# An antibody Fv against a Chloroflexota nucleotidyltransferase domain

The binder covers a mixed surface on a nucleotidyltransferase domain-containing protein from Chloroflexota. Helices present arginines and aromatic rings, strands contribute acidic and hydrophobic side chains, and loops add serines and glycines.

Target sequence: MTISEETLQSIVQRIVKEFKPQKIILFGSYARGEAKSSSDLDLVIIKDSNLPRTQRYAQVRRLFWGMGIPMDILVYTPQEFERYQSVPGSFTYTVTREGRVLYG

Starting Fv: VH: QVQLQESGPGLVKPSETLSLTCTVSGYSITLSPYWNWIRQPFGKGLEWMGYIRVDGSTDFNPSLKNRVTISRDTSKNQFSLKLSSVTAADTAVYYCARLRLTGSLDYWGQGTTVTVSS VL: DIQMTQSPSSLSASVGDRVTITCRASQDIDEYLNWYQQKPGKAPKLLIYYTGILQSGVPSRFSGSGSGTDYTFTISSLQPEDIATYFCQQGLLFALTFGGGTKLEIK

Predicted starting complex, target first:
């Protein structure tokens, strides 16, 4: 099941409303326009937070509990995302080069 | 369901080239950016050997001293490993695996044993 | 390369025990730390990624924590089916590197 652009915008709007992030970045097959029914929706969310990363993940994951959308979500602070953003071979470098900014 | 399966000769003579193929089913190799080879000598740890990206670019573990080549055939949904000039130290179980953009290896093949022996 | 030092190398415990395995990186890996279970004769299986996020289908008795260079994997109540070797792996930078493994046995 491939997620439509309308559904994607609804997901983004829900995260913005409930979580109030600084930025949302789509990456992976959806960002490349290559998604198939087996593809996960891959999101990177940037938000100032004092919580551990696993708890930030849980806050966002709860918004979509029970929807049956396979999602892979990571939540960074701006400082965490920027730390290795310019380092070739790092995850955040790859997201920066290949991701599609959906918000922020 | 996504499945990875290694195939190739189980026995390779010293100084020859080890050649393995990973066949991916249930998922297009063009959908993830990093397809990897990892090996494990019996009873020992795991060693990352290298990857091939969706764009065909590759990178390899420096410890393998340019003996590694990784290629792909997107029409067959396969990627392949060649390790040249093998010695007994290259005897191991060889795995192919998918790297998620989150930095984890979430799908692995079952592994294929390659023995380097006269 | 980022060196991963895992301890202990082997561990024996009873069913129901709390089991802890540690992994230390030679440099800060920014919580890009994953844990795998490998049963004899099988491929590794991803249990935990990004320090503490459970892979789908993994029982809640498994958990992970840590930051910087020091990471911990815990089984809250050891079960007989948890006999395996456990590996950590850093996912921050290529070359990807693994800890040496912890062989877990049940008394």
């Amino acid at each position: 099941m491939t997620i439509s652009e309308e559904t994607l915008q609804s997901i983004v709007q829900r995260i913005v409303k409930e979580f109030k992030p600084q930025k949302i970045i789509l990456f992976g097959s959806y960002a490349r326009g290559e998604a198939k029914s087996s593809s996960d929706l891959d999101l990177v969310i940037i938000k100032d937070s004092n919580l551990p990363r696993t708890q930030r993940y849980a806050q966002v994951r709860r918004l979509f509990w029970g929807m049956g959308i396979p999602m892979d979500i990571l939540v960074y602070t701006p400082q965490e995302f920027e730390r290795y953003q310019s380092v070739p071979g790092s995850f955040t470098y790859t997201v920066t080069r290949e991701g599609r900014v959906l918000y922020g | 369901q996504v499945q990875l399966q290694e195939s190739g000769p189980g026995l390779v003579k010293p100084s020859e080239t080890l050649s393995l193929t990973c066949t991916v089913s249930g998922y297009s190799i063009t959908l993830s950016p990093y397809w990897n080879w990892i090996r494990q000598p019996f009873g020992k740890g795991l060693e990352w050997m290298g990857y091939i990206r969706v764009d065909g670019s590759t990178d390899f573990n420096p410890s393998l001293k340019n003996r590694v080549t990784i290629s792909r055939d997107t029409s067959k949904n396969q990627f392949s490993l060649k390790l040249s000039s093998v010695t007994a130290a290259d005897t191991a179980v060889y795995y192919c695996a998918r790297l998620r953009l989150t930095g984890s290896l979430d799908y692995w093949g079952q592994g294929t044993t390659v023995t380097v022996s006269s | 390369d980022i060196q991963m030092t895992q301890s202990p190398s082997s561990l024996s415990a009873s069913v129901g025990d709390r089991v802890t395995i540690t992994c230390r990186a030679s440099q800060d890996i920014d919580e890009y730390l994953n844990w795998y279970q490998q049963k004899p004769g099988k491929a590794p299986k991803l249990l935990i990624y990004y320090t503490g996020i459970l892979q789908s289908g993994v029982p809640s008795r498994f958990s992970g924590s840590g930051s910087g260079t020091d990471y911990t994997f815990t089984i809250s109540s050891l079960q007989p089916e948890d006999i395996a070797t456990y590996f950590c792996q850093q996912g921050l930078l290529f070359a990807l590197t693994f800890g040496g493994g912890t062989k877990l046995e049940i008394k």

Numbering is sequential along each chain, and binder residues are marked VH or VL. At the start, VL meets target Arg53 and Arg83 with acidic residues and lies against target Tyr76 and Tyr84. VH reaches target Phe27, Arg32, Asp72 and Glu98, and both chains touch target Leu74 and Phe91. Every structure here is predicted, and every outcome is computed from those models rather than measured.

Each step mutates the template, meaning the best design so far.

## CDR-L3 and target Tyr84

Step 1 changes VL Leu92 to Phe and is predicted to be advantageous. Both side chains rest against target Tyr84, but an aromatic ring plausibly offers that tyrosine a broader partner. VL Asp28 also gains a hydrogen bond to target Tyr84, and VH Tyr27 meets target Ser38, while contacts with target Ser29, Arg32 and Tyr76 are lost. VL Phe92 enters the template.

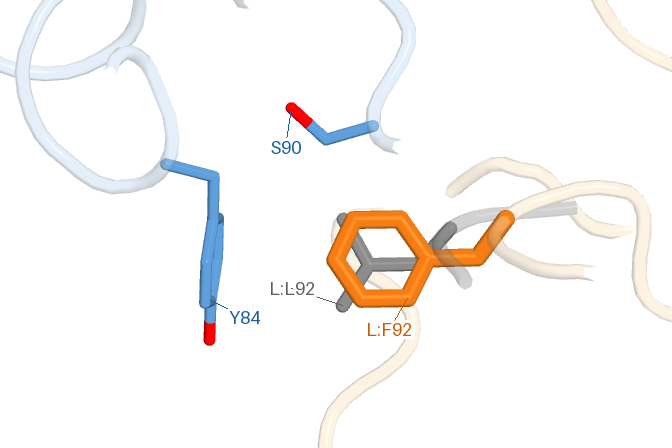
VL Leu92 to Phe beside target Tyr84 and Ser90, with the old side chain gray, the new one orange and target residues blue. Dashes in these pictures mark polar contacts in a single prediction; the discussion ignores those that don't recur across predictions.

## The heavy-chain loops

Step 2 pairs VH Leu31 to Ile with VH Pro33 to Tyr, a combination predicted to be advantageous. VH Ile31 keeps the leucine's contact with target Lys36, gives up target Ala35 and adds a backbone hydrogen bond to target Arg32. Where proline has no steady partner, the longer, polar VH Tyr33 hydrogen-bonds to target Asp40. VH Leu101 meanwhile loses touch with target Phe91. Either mutation could supply the gain, and both are carried forward.

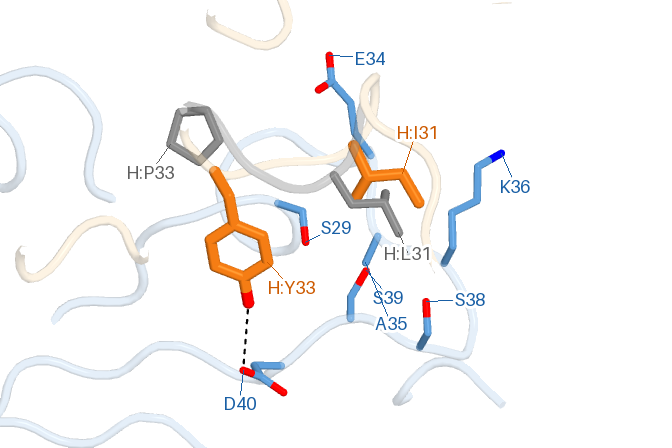
VH Leu31 to Ile and VH Pro33 to Tyr near target Ala35, Lys36 and Asp40.

In step 3, VH Leu101 to Val is predicted to be damaging. Leucine lies against target Phe27, and valine touches both that ring and target Phe91, so the contacts do not explain the decline. The template keeps leucine.

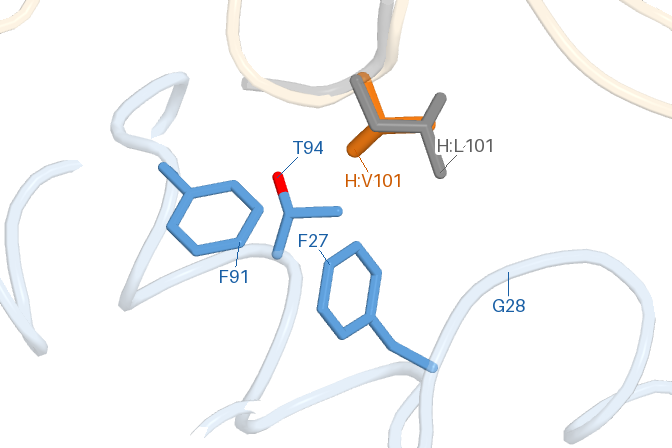
VH Leu101 to Val among target Phe27, Gly28, Phe91 and Thr94.

## The light-chain loops and CDR-H3

Step 4 makes VL Ile53 to Leu and VL Phe92 to Leu, and the prediction is strongly damaging. VL Leu53 retains contact with target Tyr57 and adds target Thr54. VL Leu92 still meets target Tyr84, but VL Asp28 exchanges its packing and hydrogen bond there for a backbone hydrogen bond. A salt bridge gained between VL Asp30 and target Arg83 does not compensate. Undoing step 1 probably contributes, although the other mutation may share the cost. Neither is kept.

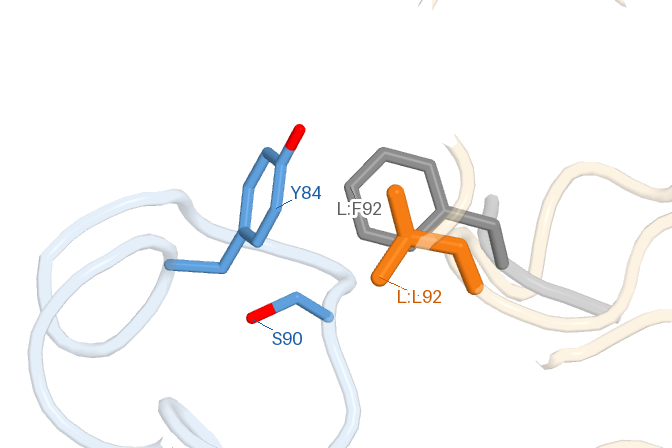
VL Phe92 to Leu beside target Tyr84 and Ser90.

VH Arg100 to Thr and VL Phe92 to Tyr, together in step 5, are predicted to be severely damaging. In the template, the arginine only grazes target Asp72 and the phenylalanine leans on target Tyr84. The variant cannot be placed reliably, so its contacts are unknown. Removing a positive charge near an aspartate could hurt, as could adding a hydroxyl to a packed ring. The template stands.

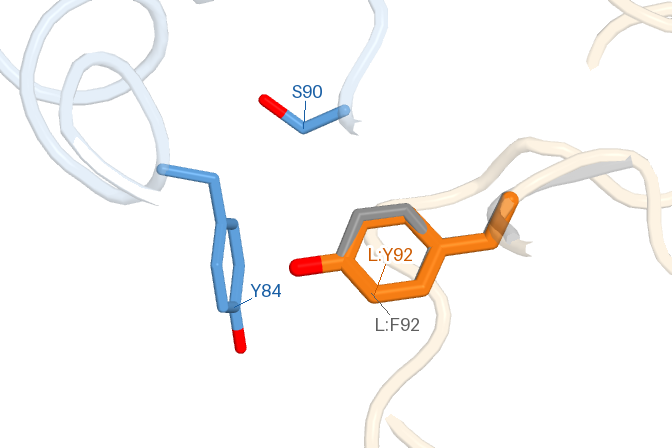
VL Phe92 to Tyr, laid onto the template's pose, with target Tyr84 and Ser90.

Step 6 combines VH Arg100 to Asn with VL Gly52 to Asn and is also predicted to be severely damaging. The original residues make only marginal contact, with target Asp72 and Thr54 respectively, and the variant has no dependable pose. The arginine's charge may matter more than its light contact suggests, or the glycine's position may not admit a side chain. Both mutations are dropped.

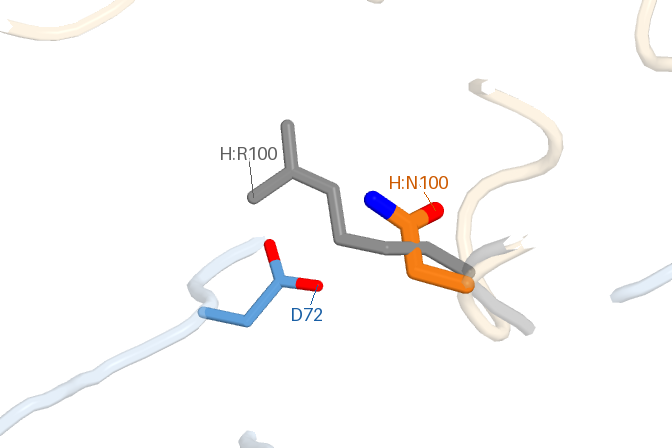
VH Arg100 to Asn, laid onto the template's pose, near target Asp72.

For step 7, VL Phe92 to Asn alone, the predicted effect is highly damaging. A small polar amide replaces the ring that meets target Tyr84, and the model no longer settles on a binding arrangement. Together with step 1, this suggests that the site favors a large nonpolar face. Phenylalanine stays.

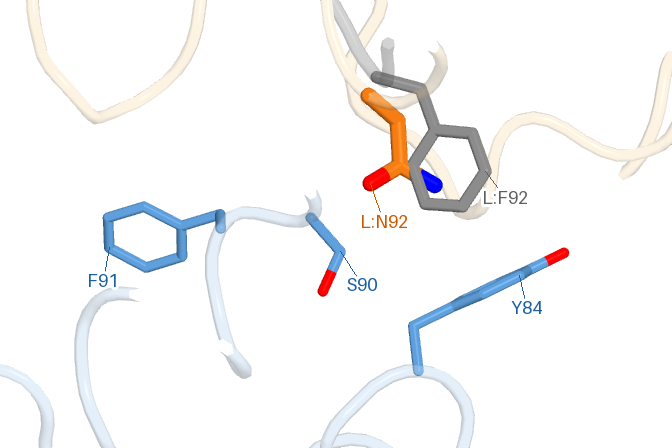
VL Phe92 to Asn with target Tyr84, Ser90 and Phe91.

Step 8 joins VL Glu31 to Gln with VL Phe92 to Tyr, a pair predicted to be strongly damaging. The glutamate packs against target Arg53 and forms a salt bridge that neutral glutamine cannot make, while the phenylalanine contacts target Tyr84. No trustworthy pose shows what replaces these contacts. VL Tyr92 is shared with step 5, which casts suspicion on its hydroxyl, but neither step isolates it. The pair is discarded.

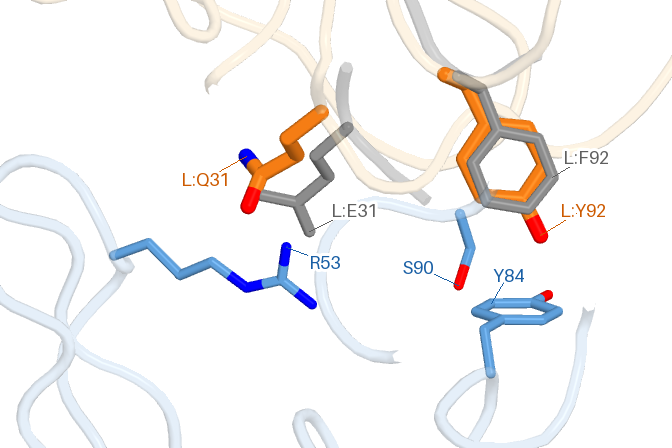
VL Glu31 to Gln and VL Phe92 to Tyr with target Arg53, Tyr84 and Ser90.

## Around CDR-L1 and target Arg53

Step 9, VL Asp30 to Glu, is predicted to be severely damaging. The aspartate holds target Arg53 through both a salt bridge and a backbone hydrogen bond, and it also touches target Tyr84. Glutamate preserves the charge, yet the complex becomes too uncertain to read. One extra methylene may be enough to misplace the carboxylate, and the template retains aspartate.

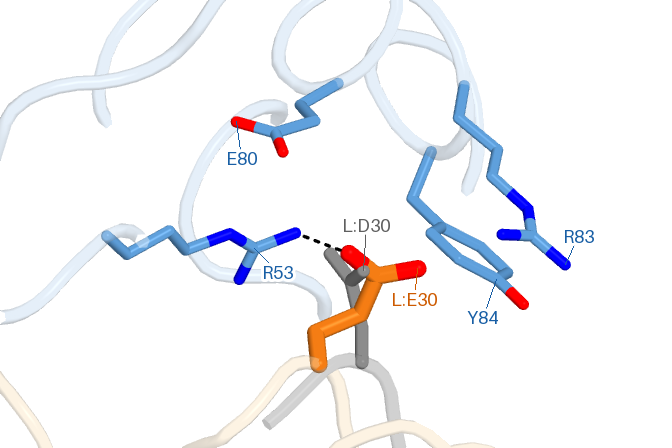
VL Asp30 to Glu among target Arg53, Glu80, Arg83 and Tyr84.

Step 10 introduces VL Asp28 to Glu and VL Glu31 to Pro, with a strongly damaging predicted result. In the template, VL Asp28 pairs with target Arg83 and both packs against and hydrogen-bonds to target Tyr84, while VL Glu31 pairs with target Arg53. The variant has no reliable placement. Proline removes a charge and may distort the loop, and the longer acid may fit poorly. Neither mutation is adopted.

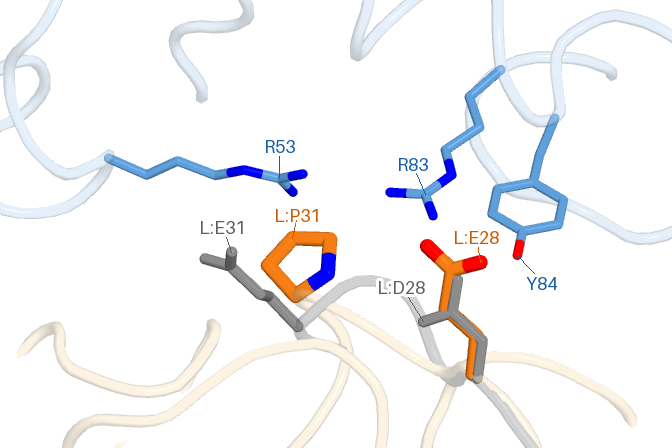
VL Asp28 to Glu and VL Glu31 to Pro, laid onto the template's pose, with target Arg53, Arg83 and Tyr84.

In step 11, VL Glu31 to Tyr and VL Tyr50 to Gln are predicted to be tolerated, leaving the design about level. VL Tyr31 loses the salt bridge but lies against target Arg53 and Thr54. VL Gln50 keeps only target Leu74, giving up packing and hydrogen bonds with target Arg53 and Tyr76. Elsewhere, VL Thr51 reaches target Thr54, and VL Asp28 lets go of target Tyr84. New packing may offset the losses, and the salt bridge from VL Glu31 appears replaceable in this setting. The template is unchanged.

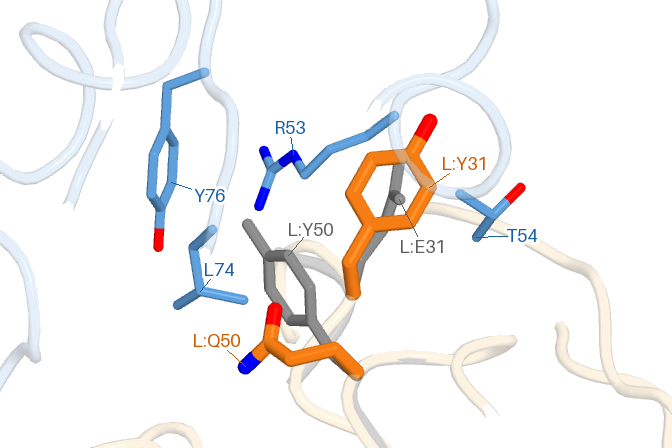
VL Glu31 to Tyr and VL Tyr50 to Gln with target Arg53, Thr54, Leu74 and Tyr76.

Step 12 couples VH Tyr27 to Phe with VL Asp30 to Val and is predicted to be highly damaging. The first removes a hydroxyl from the ring touching target Ser38, and the second removes the carboxylate paired with target Arg53. The new contacts cannot be modelled with confidence. Step 9 makes the valine the likelier cause, though the two effects are not separated. Both are set aside.

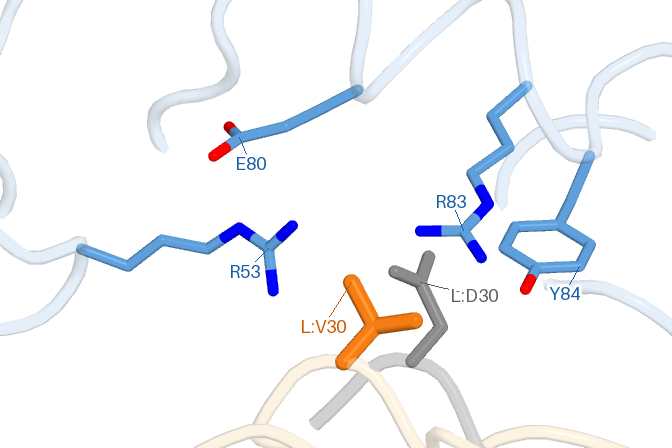
VL Asp30 to Val near target Arg53, Glu80, Arg83 and Tyr84.

On its own in step 13, VL Asp30 to Met is predicted to be strongly damaging. Methionine preserves the backbone hydrogen bond to target Arg53 and packs against target Arg53, Glu80 and Tyr84, but the salt bridge is gone. VL Tyr50 also loses its hydrogen bond to target Arg53, and VL Asp28 parts from target Tyr84. Extra nonpolar contact seems a poor substitute for the charge pair, and aspartate remains.

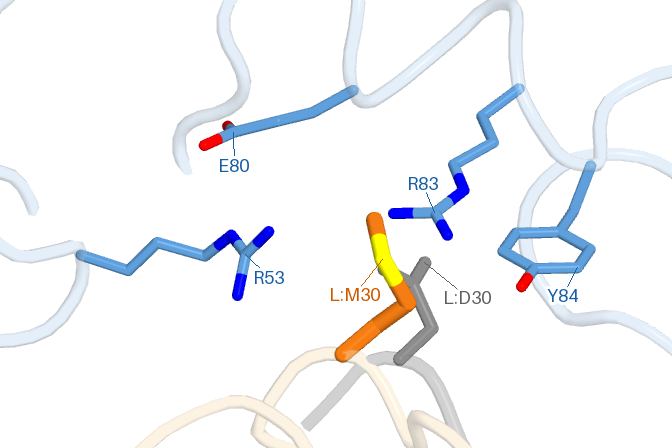
VL Asp30 to Met among target Arg53, Glu80, Arg83 and Tyr84.

## The heavy chain near target Phe27

Step 14 brings VH Ser32 to Glu and VH Leu101 to Met, which together are predicted to be advantageous. The serine only brushes target Ser29 and Arg32, whereas the glutamate sits near target Asp42, a normally unfavorable meeting of like charges. Methionine rests on target Phe27 as leucine does. Its flexible side chain may fit the ring better, but the contacts do not explain the gain or assign it to either mutation. Both join the template.

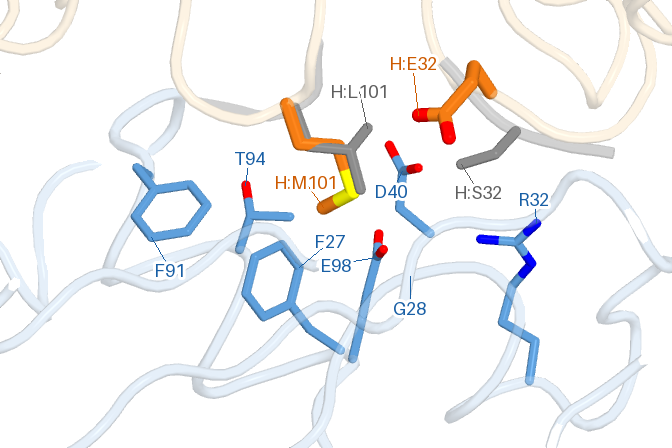
VH Ser32 to Glu and VH Leu101 to Met with target Phe27, Arg32, Asp40 and Phe91.

VH Met101 to Ser and VH Thr102 to Gln, in step 15, are predicted to be tolerated, with essentially no change. Serine keeps contact with target Phe27 and adds target Phe91, while glutamine keeps target Leu74 and loses target Phe91. VH Tyr33 gains a hydrogen bond to the backbone of target Gly28, and VL Tyr50 gains packing on target Tyr76. These shifts may compensate for a more polar loop. The template stays as it is.

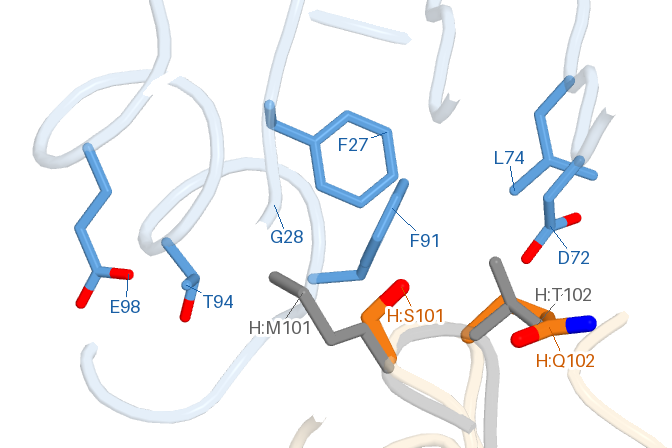
VH Met101 to Ser and VH Thr102 to Gln with target Phe27, Gly28, Leu74 and Phe91.

## CDR-L1 between target Arg53 and Tyr84

Step 16 changes VL Asp30 to Asn and is predicted to be severely damaging. Asparagine is nearly the same shape and retains both the backbone hydrogen bond to target Arg53 and the packing on target Tyr84. The salt bridge, however, becomes an ordinary hydrogen bond. With so little else altered, the lost charge is the likely cause. The mutation is not kept.

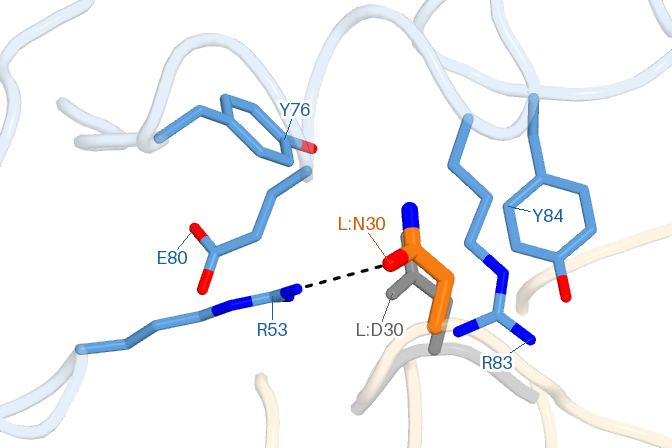
VL Asp30 to Asn with target Arg53, Tyr76, Arg83 and Tyr84.

## The interface as a whole

The best design is the template from step 14: VH: QVQLQESGPGLVKPSETLSLTCTVSGYSITIEYYWNWIRQPFGKGLEWMGYIRVDGSTDFNPSLKNRVTISRDTSKNQFSLKLSSVTAADTAVYYCARLRMTGSLDYWGQGTTVTVSS VL: DIQMTQSPSSLSASVGDRVTITCRASQDIDEYLNWYQQKPGKAPKLLIYYTGILQSGVPSRFSGSGSGTDYTFTISSLQPEDIATYFCQQGFLFALTFGGGTKLEIK

It carries VH Leu31 to Ile, VH Ser32 to Glu, VH Pro33 to Tyr, VH Leu101 to Met and VL Leu92 to Phe. Together these are predicted to be strongly advantageous over the start, and the interface is modelled with confidence.

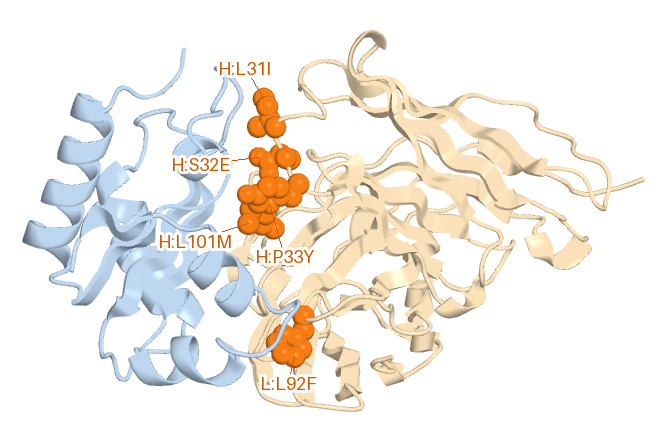
The final complex, with the target pale blue, the binder pale orange and the side chains that differ from the start as orange spheres.

The predictions favor two light-chain features most clearly. VL position 30 needs a short, negatively charged side chain facing target Arg53, with aspartate far ahead of glutamate, asparagine and methionine. VL position 92 does best with phenylalanine, a nonpolar ring against target Tyr84. Avoid leucine and asparagine there, and treat tyrosine as suspect.

On the heavy chain, the models favor VH Ile31 with Tyr33 and VH Glu32 with Met101, each supported only as a pair. VH Arg100 is worth retaining, since it forms salt bridges with target Asp40 and Asp72 in the final model and both double mutants lacking it fare badly. There is more predicted latitude at VL positions 31 and 50 and at VH positions 101 and 102, where particular paired replacements are tolerated. Even there, avoid valine at VH position 101 and be wary of proline at VL position 31.